Q: The target is cysteine methyltransferase from a Candidatus Fermentithermobacillaceae bacterium, possibly just one domain of it. The binder is a 78-residue minibinder. How does the starting design sit?
Target sequence: MFADIFEIVKQVPPGMVTTYGRIAQMAGYYGASRMVGRAMSEAPPGLPCHRVVNAQGRIAPCWPEQRALLEAEGVSFKANGCVDLAKHLW
Starting binder sequence: MTLEDVEIIKQQLEGIGFDDDDFAALMAMAGPMRNKLKAGKSAKKELRNFKKAFRMVAKREGKDTPEVKEMEAFLDAN

A model of the two together, with the target as the first chain:
Amino acid sequence: MFADIFEIVKQVPPGMVTTYGRIAQMAGYYGASRMVGRAMSEAPPGLPCHRVVNAQGRIAPCWPEQRALLEAEGVSFKANGCVDLAKHLW
Amino acid sequence: MTLEDVEIIKQQLEGIGFDDDDFAALMAMAGPMRNKLKAGKSAKKELRNFKKAFRMVAKREGKDTPEVKEMEAFLDAN
Repeated sequence: MFADIFEIVKQVPPGMVTTYGRIAQMAGYYGASRMVGRAMSEAPPGLPCHRVVNAQGRIAPCWPEQRALLEAEGVSFKANGCVDLAKHLW
Repeated sequence: MTLEDVEIIKQQLEGIGFDDDDFAALMAMAGPMRNKLKAGKSAKKELRNFKKAFRMVAKREGKDTPEVKEMEAFLDAN
């Protein structure tokens, strides 16, 4: 059931990000970041899915809207293109 | 591109064996495609972005398997 994953994603505040693995852990599915990806493929419109990145802070490849949305919320990126998780990890 | 095509993409991703985070990121990109198509809109931009992301991930993970080639052929046909 993906509803608990969607509820966690809804809680990520503007200006912060979280990771696929942290969402899985919070939902009680340790080691199930793949399941979070499956859930997000079915996420309704309006969920802040742009605030979900990988364990290194890397955004989805070739999704330019994700970076723009995060920057509009005040999220900083490192020179390597990853979110600065030290500042923005929720 | 149709909703059935998005489901084929998701099914094919399951068989490729990407690392968990790369799988999760690619799978999540199907969401915007699906939502555009459900709204009766074109998902051409989202598909183009997915193609580029898929090739980048496949190259980064060093995957040169029949399953990767099957996905690339499907994406190129749409």

A: Three binder helices cover a surface of mixed character. On helix 1, Lys10 and Glu14 form salt bridges with the target's Glu42 and Arg38. Helix 2 lies at the centre: Asp20 pairs with the target's Arg34, Phe23 lies over the target's Arg34 and Arg38, and Met27 and Ala28 reach its Gly37, Met40 and Ser41. On helix 3, Ala53 and Met56 meet the target's Pro61, while Lys45 pairs with its Glu65. Both the structures and the outcomes discussed here are computed, judged at the modelled interface, and not measured; whether any of these designs really binds is unknown.

Q: The first variant has two mutations, lysine 10 to histidine on helix 1 and glycine 31 to histidine on helix 2. What happens?

A: Lys10 hydrogen-bonds to the target's Ser41 and pairs with its Glu42, while Gly31 only grazes Met40 and Ser41. The variant is predicted to impair binding severely, so the start remains the running best. The model finds no reliable placement for this variant, which leaves no new contacts to read and no way to separate the two mutations.

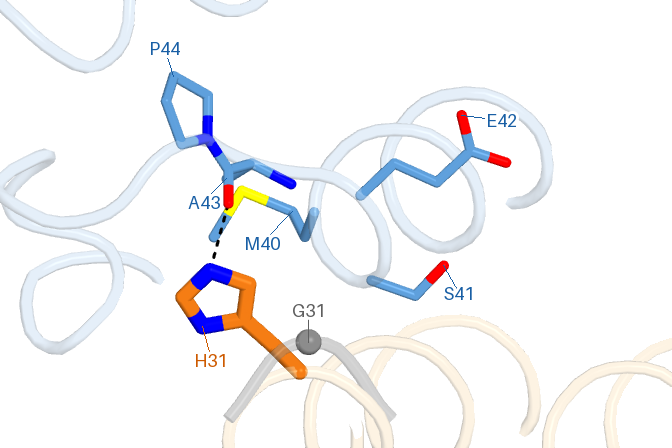
Glycine 31 to histidine, with the old side chain gray, the new one orange and the target's Met40, Ser41, Glu42, Ala43 and Pro44 blue. Throughout, dashed lines are the polar contacts of just the one model drawn; a bond that most other predictions lack is treated as absent in the text.

Q: Next, on the same starting design: alanine 28 to glycine on helix 2, and alanine 53 to tyrosine on helix 3?

A: Ala28 rests against the target's Met40, and Ala53 against its Pro61. Predicted affinity falls, and the running best is unchanged. Tyr53 keeps the Pro61 contact, and the binder's Asn49 gains a hydrogen bond to the backbone of Cys62. Gly28, however, only skims Gly37, Met40 and Ser41, probably because it has no side chain to fill the space.

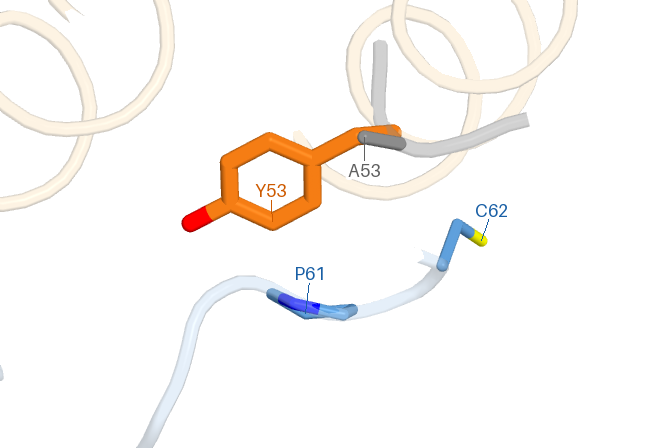
Alanine 53 to tyrosine, beside the target's Pro61 and Cys62.

Q: What about three together: methionine 27 to phenylalanine, alanine 30 to lysine, and alanine 53 to leucine?

A: Met27 lies against the target's Gly37, Arg38 and Ser41, Ala30 sits at the edge of Ser41, and Ala53 meets Pro61. This variant scores far below the running best, which stays in place. Again the predicted pose is too uncertain to show what the new side chains touch, so the contacts offer no explanation.

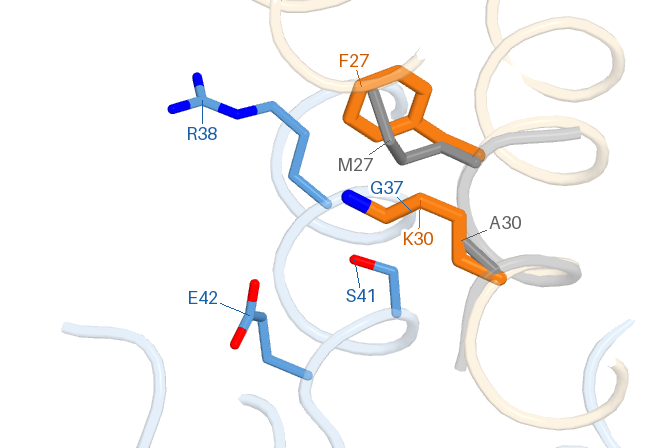
Methionine 27 to phenylalanine and alanine 30 to lysine, near the target's Gly37, Arg38, Ser41 and Glu42.

Q: Still on the starting design, aspartate 20 to leucine and alanine 25 to isoleucine, both on helix 2?

A: Asp20 forms a salt bridge with the target's Arg34, and Ala25 touches its Tyr20. The pair is predicted to impair binding by a wide margin, and it is not kept. Ile25 reaches more of the target, touching Tyr20, Asn54 and Ala60. Leu20 still lies against Arg34 but, being uncharged, cannot pair with it, which is a likely part of the loss. The binder's Asp21 also loses its hydrogen bond to the backbone of Ala55.

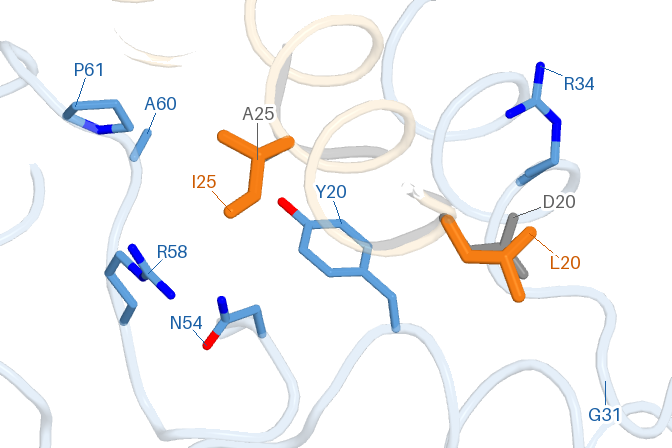
Alanine 25 to isoleucine and aspartate 20 to leucine, with the target's Tyr20, Arg34, Asn54, Ala60 and Pro61 among the residues drawn.

Q: Then glycine 31 to tryptophan on helix 2, with asparagine 49 to serine on helix 3?

A: Both old residues make only marginal contact, Gly31 with the target's Met40 and Ser41, Asn49 with its Cys62 and Glu65. Predicted affinity drops sharply, so the start is retained. Yet the new residues gain contacts: Trp31 covers Met40, Ser41 and Ala43 and hydrogen-bonds to the backbone of Ala43, while Ser49 does the same to the backbone of Cys62. The binder's Arg34 also gains hydrogen bonds to the backbones of Ser41 and Glu42. Meanwhile the binder's Asn35 loses its contacts with Ala43 and Pro45, perhaps crowded out by the large tryptophan.

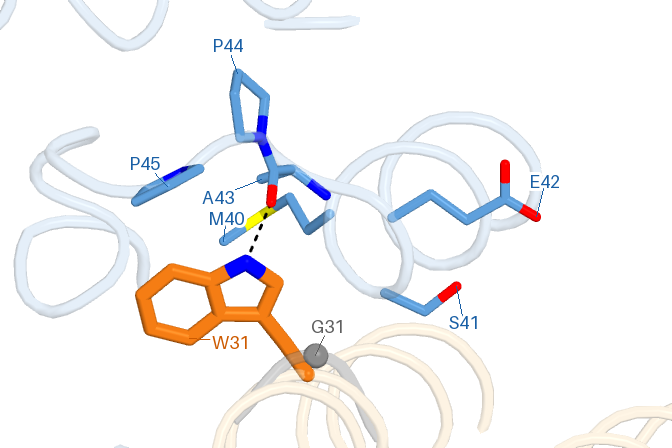
Glycine 31 to tryptophan, facing the target's Met40, Ser41, Glu42, Ala43, Pro44 and Pro45.

Q: Next, three neighbours on helix 2: alanine 28 to isoleucine, alanine 30 to leucine, and glycine 31 to alanine?

A: Ala28 rests on the target's Met40, while Ala30 and Gly31 make only light contact around Ser41. This variant is predicted to improve binding and becomes the running best. Ile28 now reaches Tyr20, Met40, Cys49, Val52 and Trp63, and both Leu30 and Ala31 rest against Ser41. The larger greasy side chain at 28 plausibly suits that mostly nonpolar patch, though the three mutations are not separated. Elsewhere, Glu14 adds a salt bridge with the target's Arg34 and Ala25 shifts from Tyr20 to Ala60, while Lys10 and Asp21 lose their hydrogen bonds.

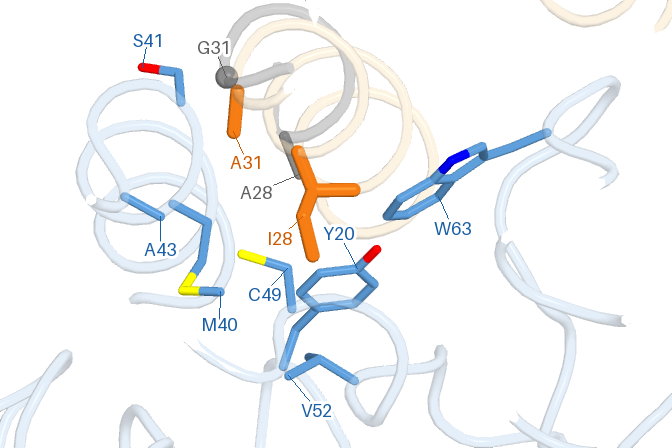
Alanine 28 to isoleucine and glycine 31 to alanine, near the target's Tyr20, Met40, Ser41, Ala43, Cys49, Val52 and Trp63.

Q: Building on that, lysine 41 to leucine in a loop and asparagine 78 to glutamine at the end of the chain?

A: Neither old residue has a steady contact with the target. Even so, the variant scores above the running best and replaces it. Leu41 and Gln78 make no steady contact either, so the interface does not explain the gain.

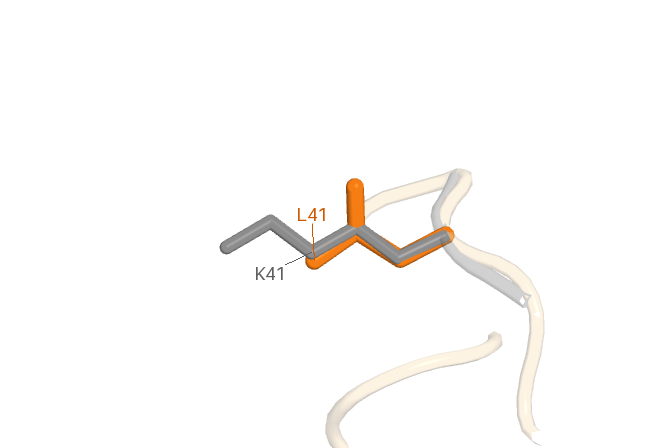
Lysine 41 to leucine, with no target residue close enough to be drawn.

Q: On this new running best, phenylalanine 23 to glutamate and asparagine 35 to tyrosine?

A: Phe23 lies across the target's Arg34 and Arg38; Asn35 hydrogen-bonds to the backbone of Ala43 and touches Pro45. The result is a large predicted loss of affinity, and the mutations are dropped. Glu23 gains a salt bridge with Arg34 but gives up Arg38, and Tyr35 spreads over Ala43, Pro44 and Pro45. Around them, Glu14 loses its salt bridge with the target's Arg34 and Phe18 its backbone hydrogen bond there. Losing the broad aromatic surface at 23 may matter more than the added charge pair.

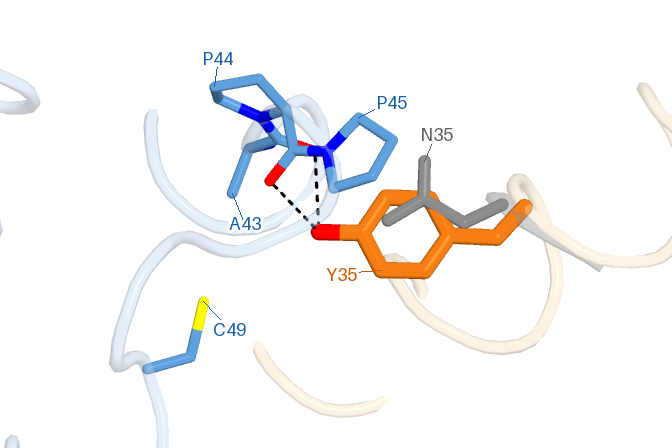
Asparagine 35 to tyrosine, beside the target's Ala43, Pro44, Pro45 and Cys49.

Q: Three more on the running best: alanine 25 to glycine, arginine 34 to phenylalanine, and methionine 56 to lysine?

A: Ala25 touches the target's Ala60, the binder's Arg34 lies along Glu42, and Met56 rests on Pro61 and Cys62. Binding is predicted to be much impaired, and the running best stands. Phe34 keeps contact with Glu42, but Gly25 makes only faint contacts and Lys56 holds on to Cys62 alone. A charged lysine is probably a poorer partner for Pro61 than methionine, though any of the three could be responsible.

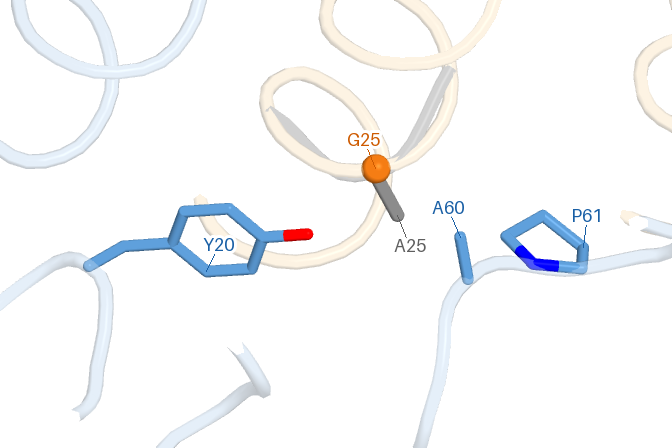
Alanine 25 to glycine, near the target's Tyr20, Ala60 and Pro61.

Q: A milder pair, leucine 13 to isoleucine on helix 1 and phenylalanine 23 to tyrosine?

A: Leu13 just reaches the target's Arg34, and Phe23 covers Arg34 and Arg38. Predicted affinity falls, and nothing is carried forward. Ile13 has no steady contact, and Tyr23 keeps Arg34 but not Arg38. That lost contact is a possible cause, but the pair is not separated.

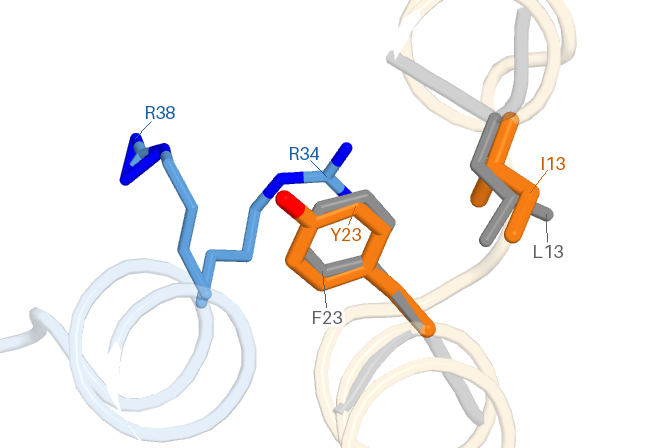
Phenylalanine 23 to tyrosine and leucine 13 to isoleucine, near the target's Arg34 and Arg38.

Q: And aspartate 21 to phenylalanine, phenylalanine 23 to tryptophan, and arginine 34 to leucine, all on helix 2?

A: Asp21 touches the target's Asn54, Phe23 covers its Arg34 and Arg38, and the binder's Arg34 lies along Glu42. The variant lands far below the running best, which is kept. Phe21 adds Tyr20 and Trp23 adds Gly37, so contact area is not what is missing. Leu34 only grazes Ser41 and Glu42, and Glu14 loses its salt bridge with the target's Arg34. Weaker charge pairing is a plausible reason.

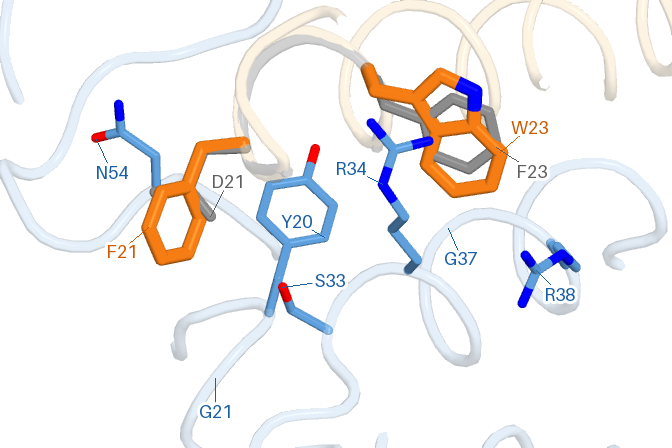
Aspartate 21 to phenylalanine and phenylalanine 23 to tryptophan, with the target's Tyr20, Arg34, Gly37, Arg38 and Asn54 among the residues drawn.

Q: Now isoleucine 28 to histidine, asparagine 35 to glutamine, and glutamate 46 to leucine on helix 3?

A: Ile28 rests against the target's Met40, Cys49 and Trp63, Asn35 holds Ala43 and Pro45, and Glu46 touches nothing steadily. Predicted binding is essentially level, so the running best is not replaced. His28 keeps those contacts and adds hydrogen bonds to Tyr20 and the backbone of Cys49; Gln35 repeats the contacts of Asn35. The salt bridges from Glu14 to the target's Arg34 and from Lys45 to its Glu65 disappear, which may offset the polar gains.

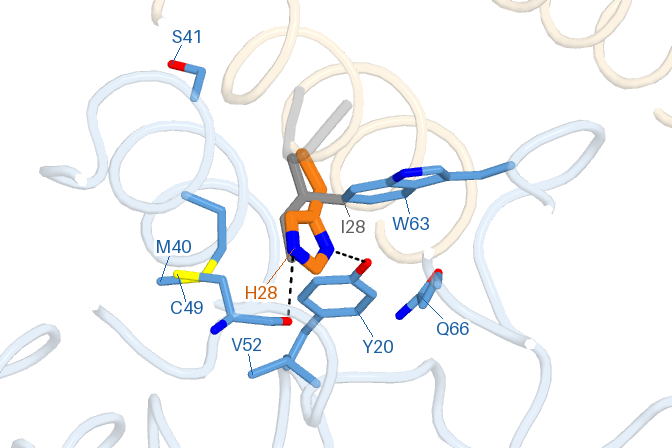
Isoleucine 28 to histidine, with the target's Tyr20, Met40, Cys49, Val52 and Trp63 among the residues drawn.

Q: Asparagine 35 to tyrosine returns, this time with lysine 45 to leucine on helix 3?

A: Asn35 bonds to the backbone of Ala43 and touches Pro45, and Lys45 pairs with the target's Glu65. The variant is predicted to impair binding and is set aside. Tyr35 again covers Ala43, Pro44 and Pro45, with hydrogen bonds to the backbones of the first two. Leu45 has no steady contact; without a charge it cannot pair with Glu65, which may contribute.

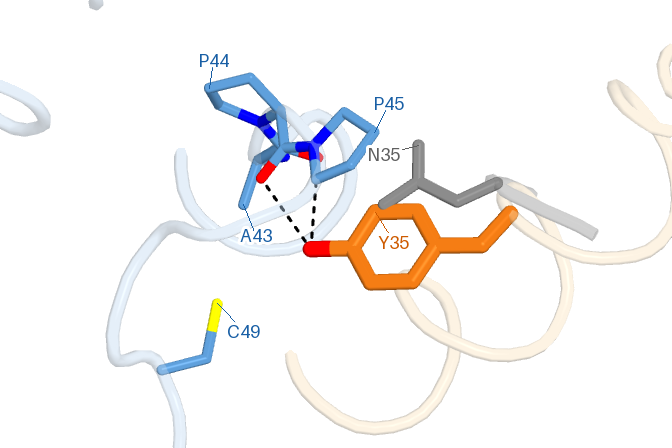
Asparagine 35 to tyrosine, beside the target's Ala43, Pro44, Pro45 and Cys49.

Q: What of lysine 10 to glutamate, methionine 29 to arginine, and lysine 52 to arginine?

A: Lys10 pairs with the target's Glu42, Met29 rests on Ala60 and Trp63, and Lys52 on Cys62. The score is about equal to the running best, which remains. Glu10 gives up the salt bridge but hydrogen-bonds to Ser41. Arg29 and Arg52 keep the old contacts, probably because arginine is long enough to lie along the same surface.

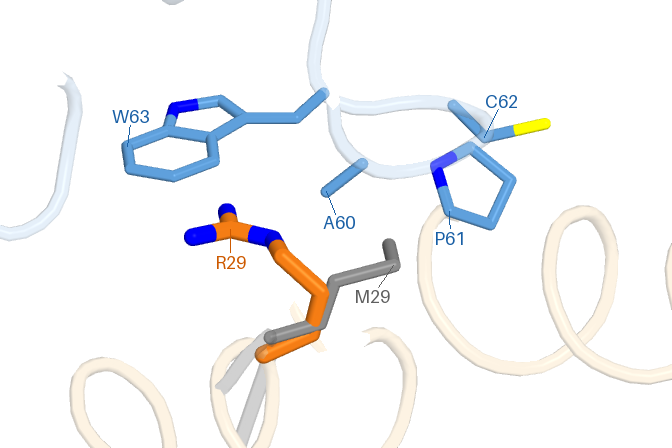
Methionine 29 to arginine, near the target's Ala60, Pro61, Cys62 and Trp63.

Q: Aspartate 21 to tyrosine, lysine 52 to tyrosine, and alanine 53 to methionine?

A: These three touch the target's Asn54, Cys62 and Pro61 in turn. Predicted affinity falls steeply, and the running best holds. No trustworthy pose emerges, so the cause stays open.

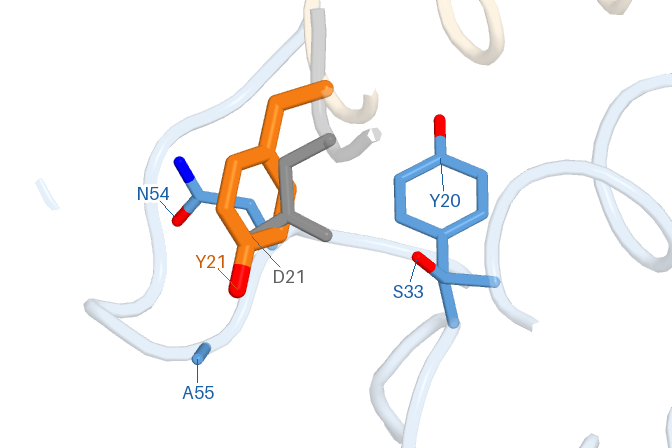
Aspartate 21 to tyrosine, near the target's Tyr20, Ser33, Asn54 and Ala55.

Q: And alanine 31 to phenylalanine, lysine 45 to glutamine, and lysine 52 to aspartate?

A: Ala31 rests on the target's Ser41, Lys45 pairs with Glu65, and Lys52 lies against Cys62. This one scores below the running best and is not adopted. Phe31 moves to Ala43, Cys49 and Trp63, and Asp52 stays on Cys62, but Gln45 makes no steady contact. Glu14 also loses its salt bridge with the target's Arg34. Fewer charge pairs may outweigh the added aromatic contact.

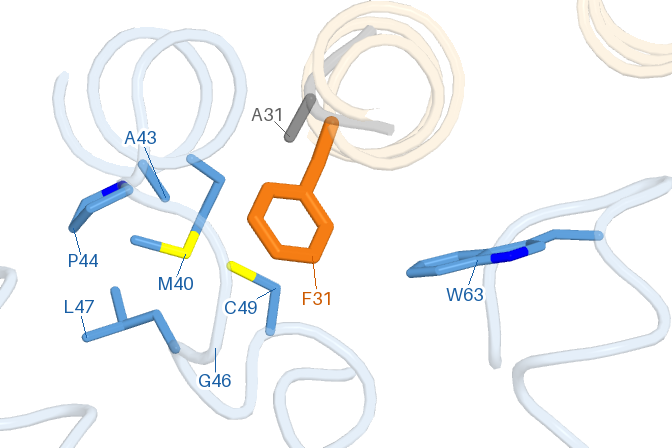
Alanine 31 to phenylalanine, with the target's Met40, Ala43, Pro44, Cys49 and Trp63 among the residues drawn.

Q: Which design finishes on top, then?

A: The one carrying isoleucine 28, leucine 30, alanine 31, leucine 41 and glutamine 78. It is predicted to bind better than the starting design.
Final binder sequence: MTLEDVEIIKQQLEGIGFDDDDFAALMIMLAPMRNKLKAGLSAKKELRNFKKAFRMVAKREGKDTPEVKEMEAFLDAQ

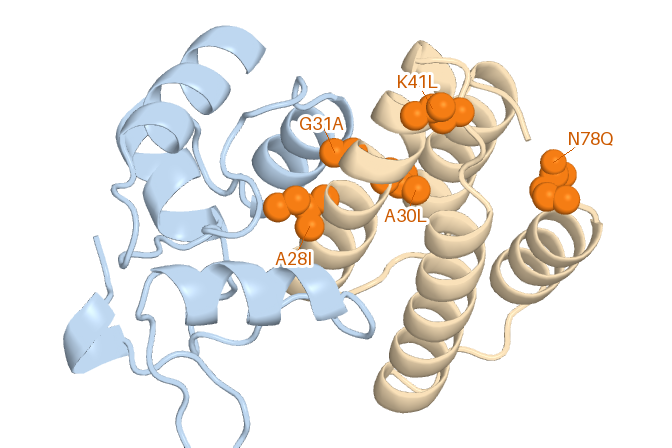
The whole final complex, target pale blue and binder pale orange, with the side chains that differ from the start as orange spheres.

Q: What does this target want from a binder?

A: The predictions favor a medium-sized side chain at 28, facing the target's Met40, Cys49 and Trp63: isoleucine arrives with a gain, histidine holds level, and glycine appears in a weaker variant. At 23, phenylalanine over the target's Arg34 and Arg38 is the safest choice, since tyrosine, tryptophan and glutamate all occur in losing combinations. Acids at 14 and 20 suit those arginines, and keeping aspartate at 20 looks prudent.

Position 31 favors something small: alanine is in the improved variant, while histidine, tryptophan and phenylalanine all come with losses. At 35, asparagine or glutamine can hold the backbone of Ala43; tyrosine makes more contacts yet twice accompanies a loss. Lysine at 45 can pair with the target's Glu65, although one variant loses that pair without a net penalty. Positions 10, 29 and 52 tolerate some exchange, with glutamate, arginine and arginine respectively.

What to avoid, on these predictions, is trading charge pairs for bulk, or assuming that more contacts mean tighter binding. Most mutations were tested in company, so these are leanings about positions, not verdicts on single residues.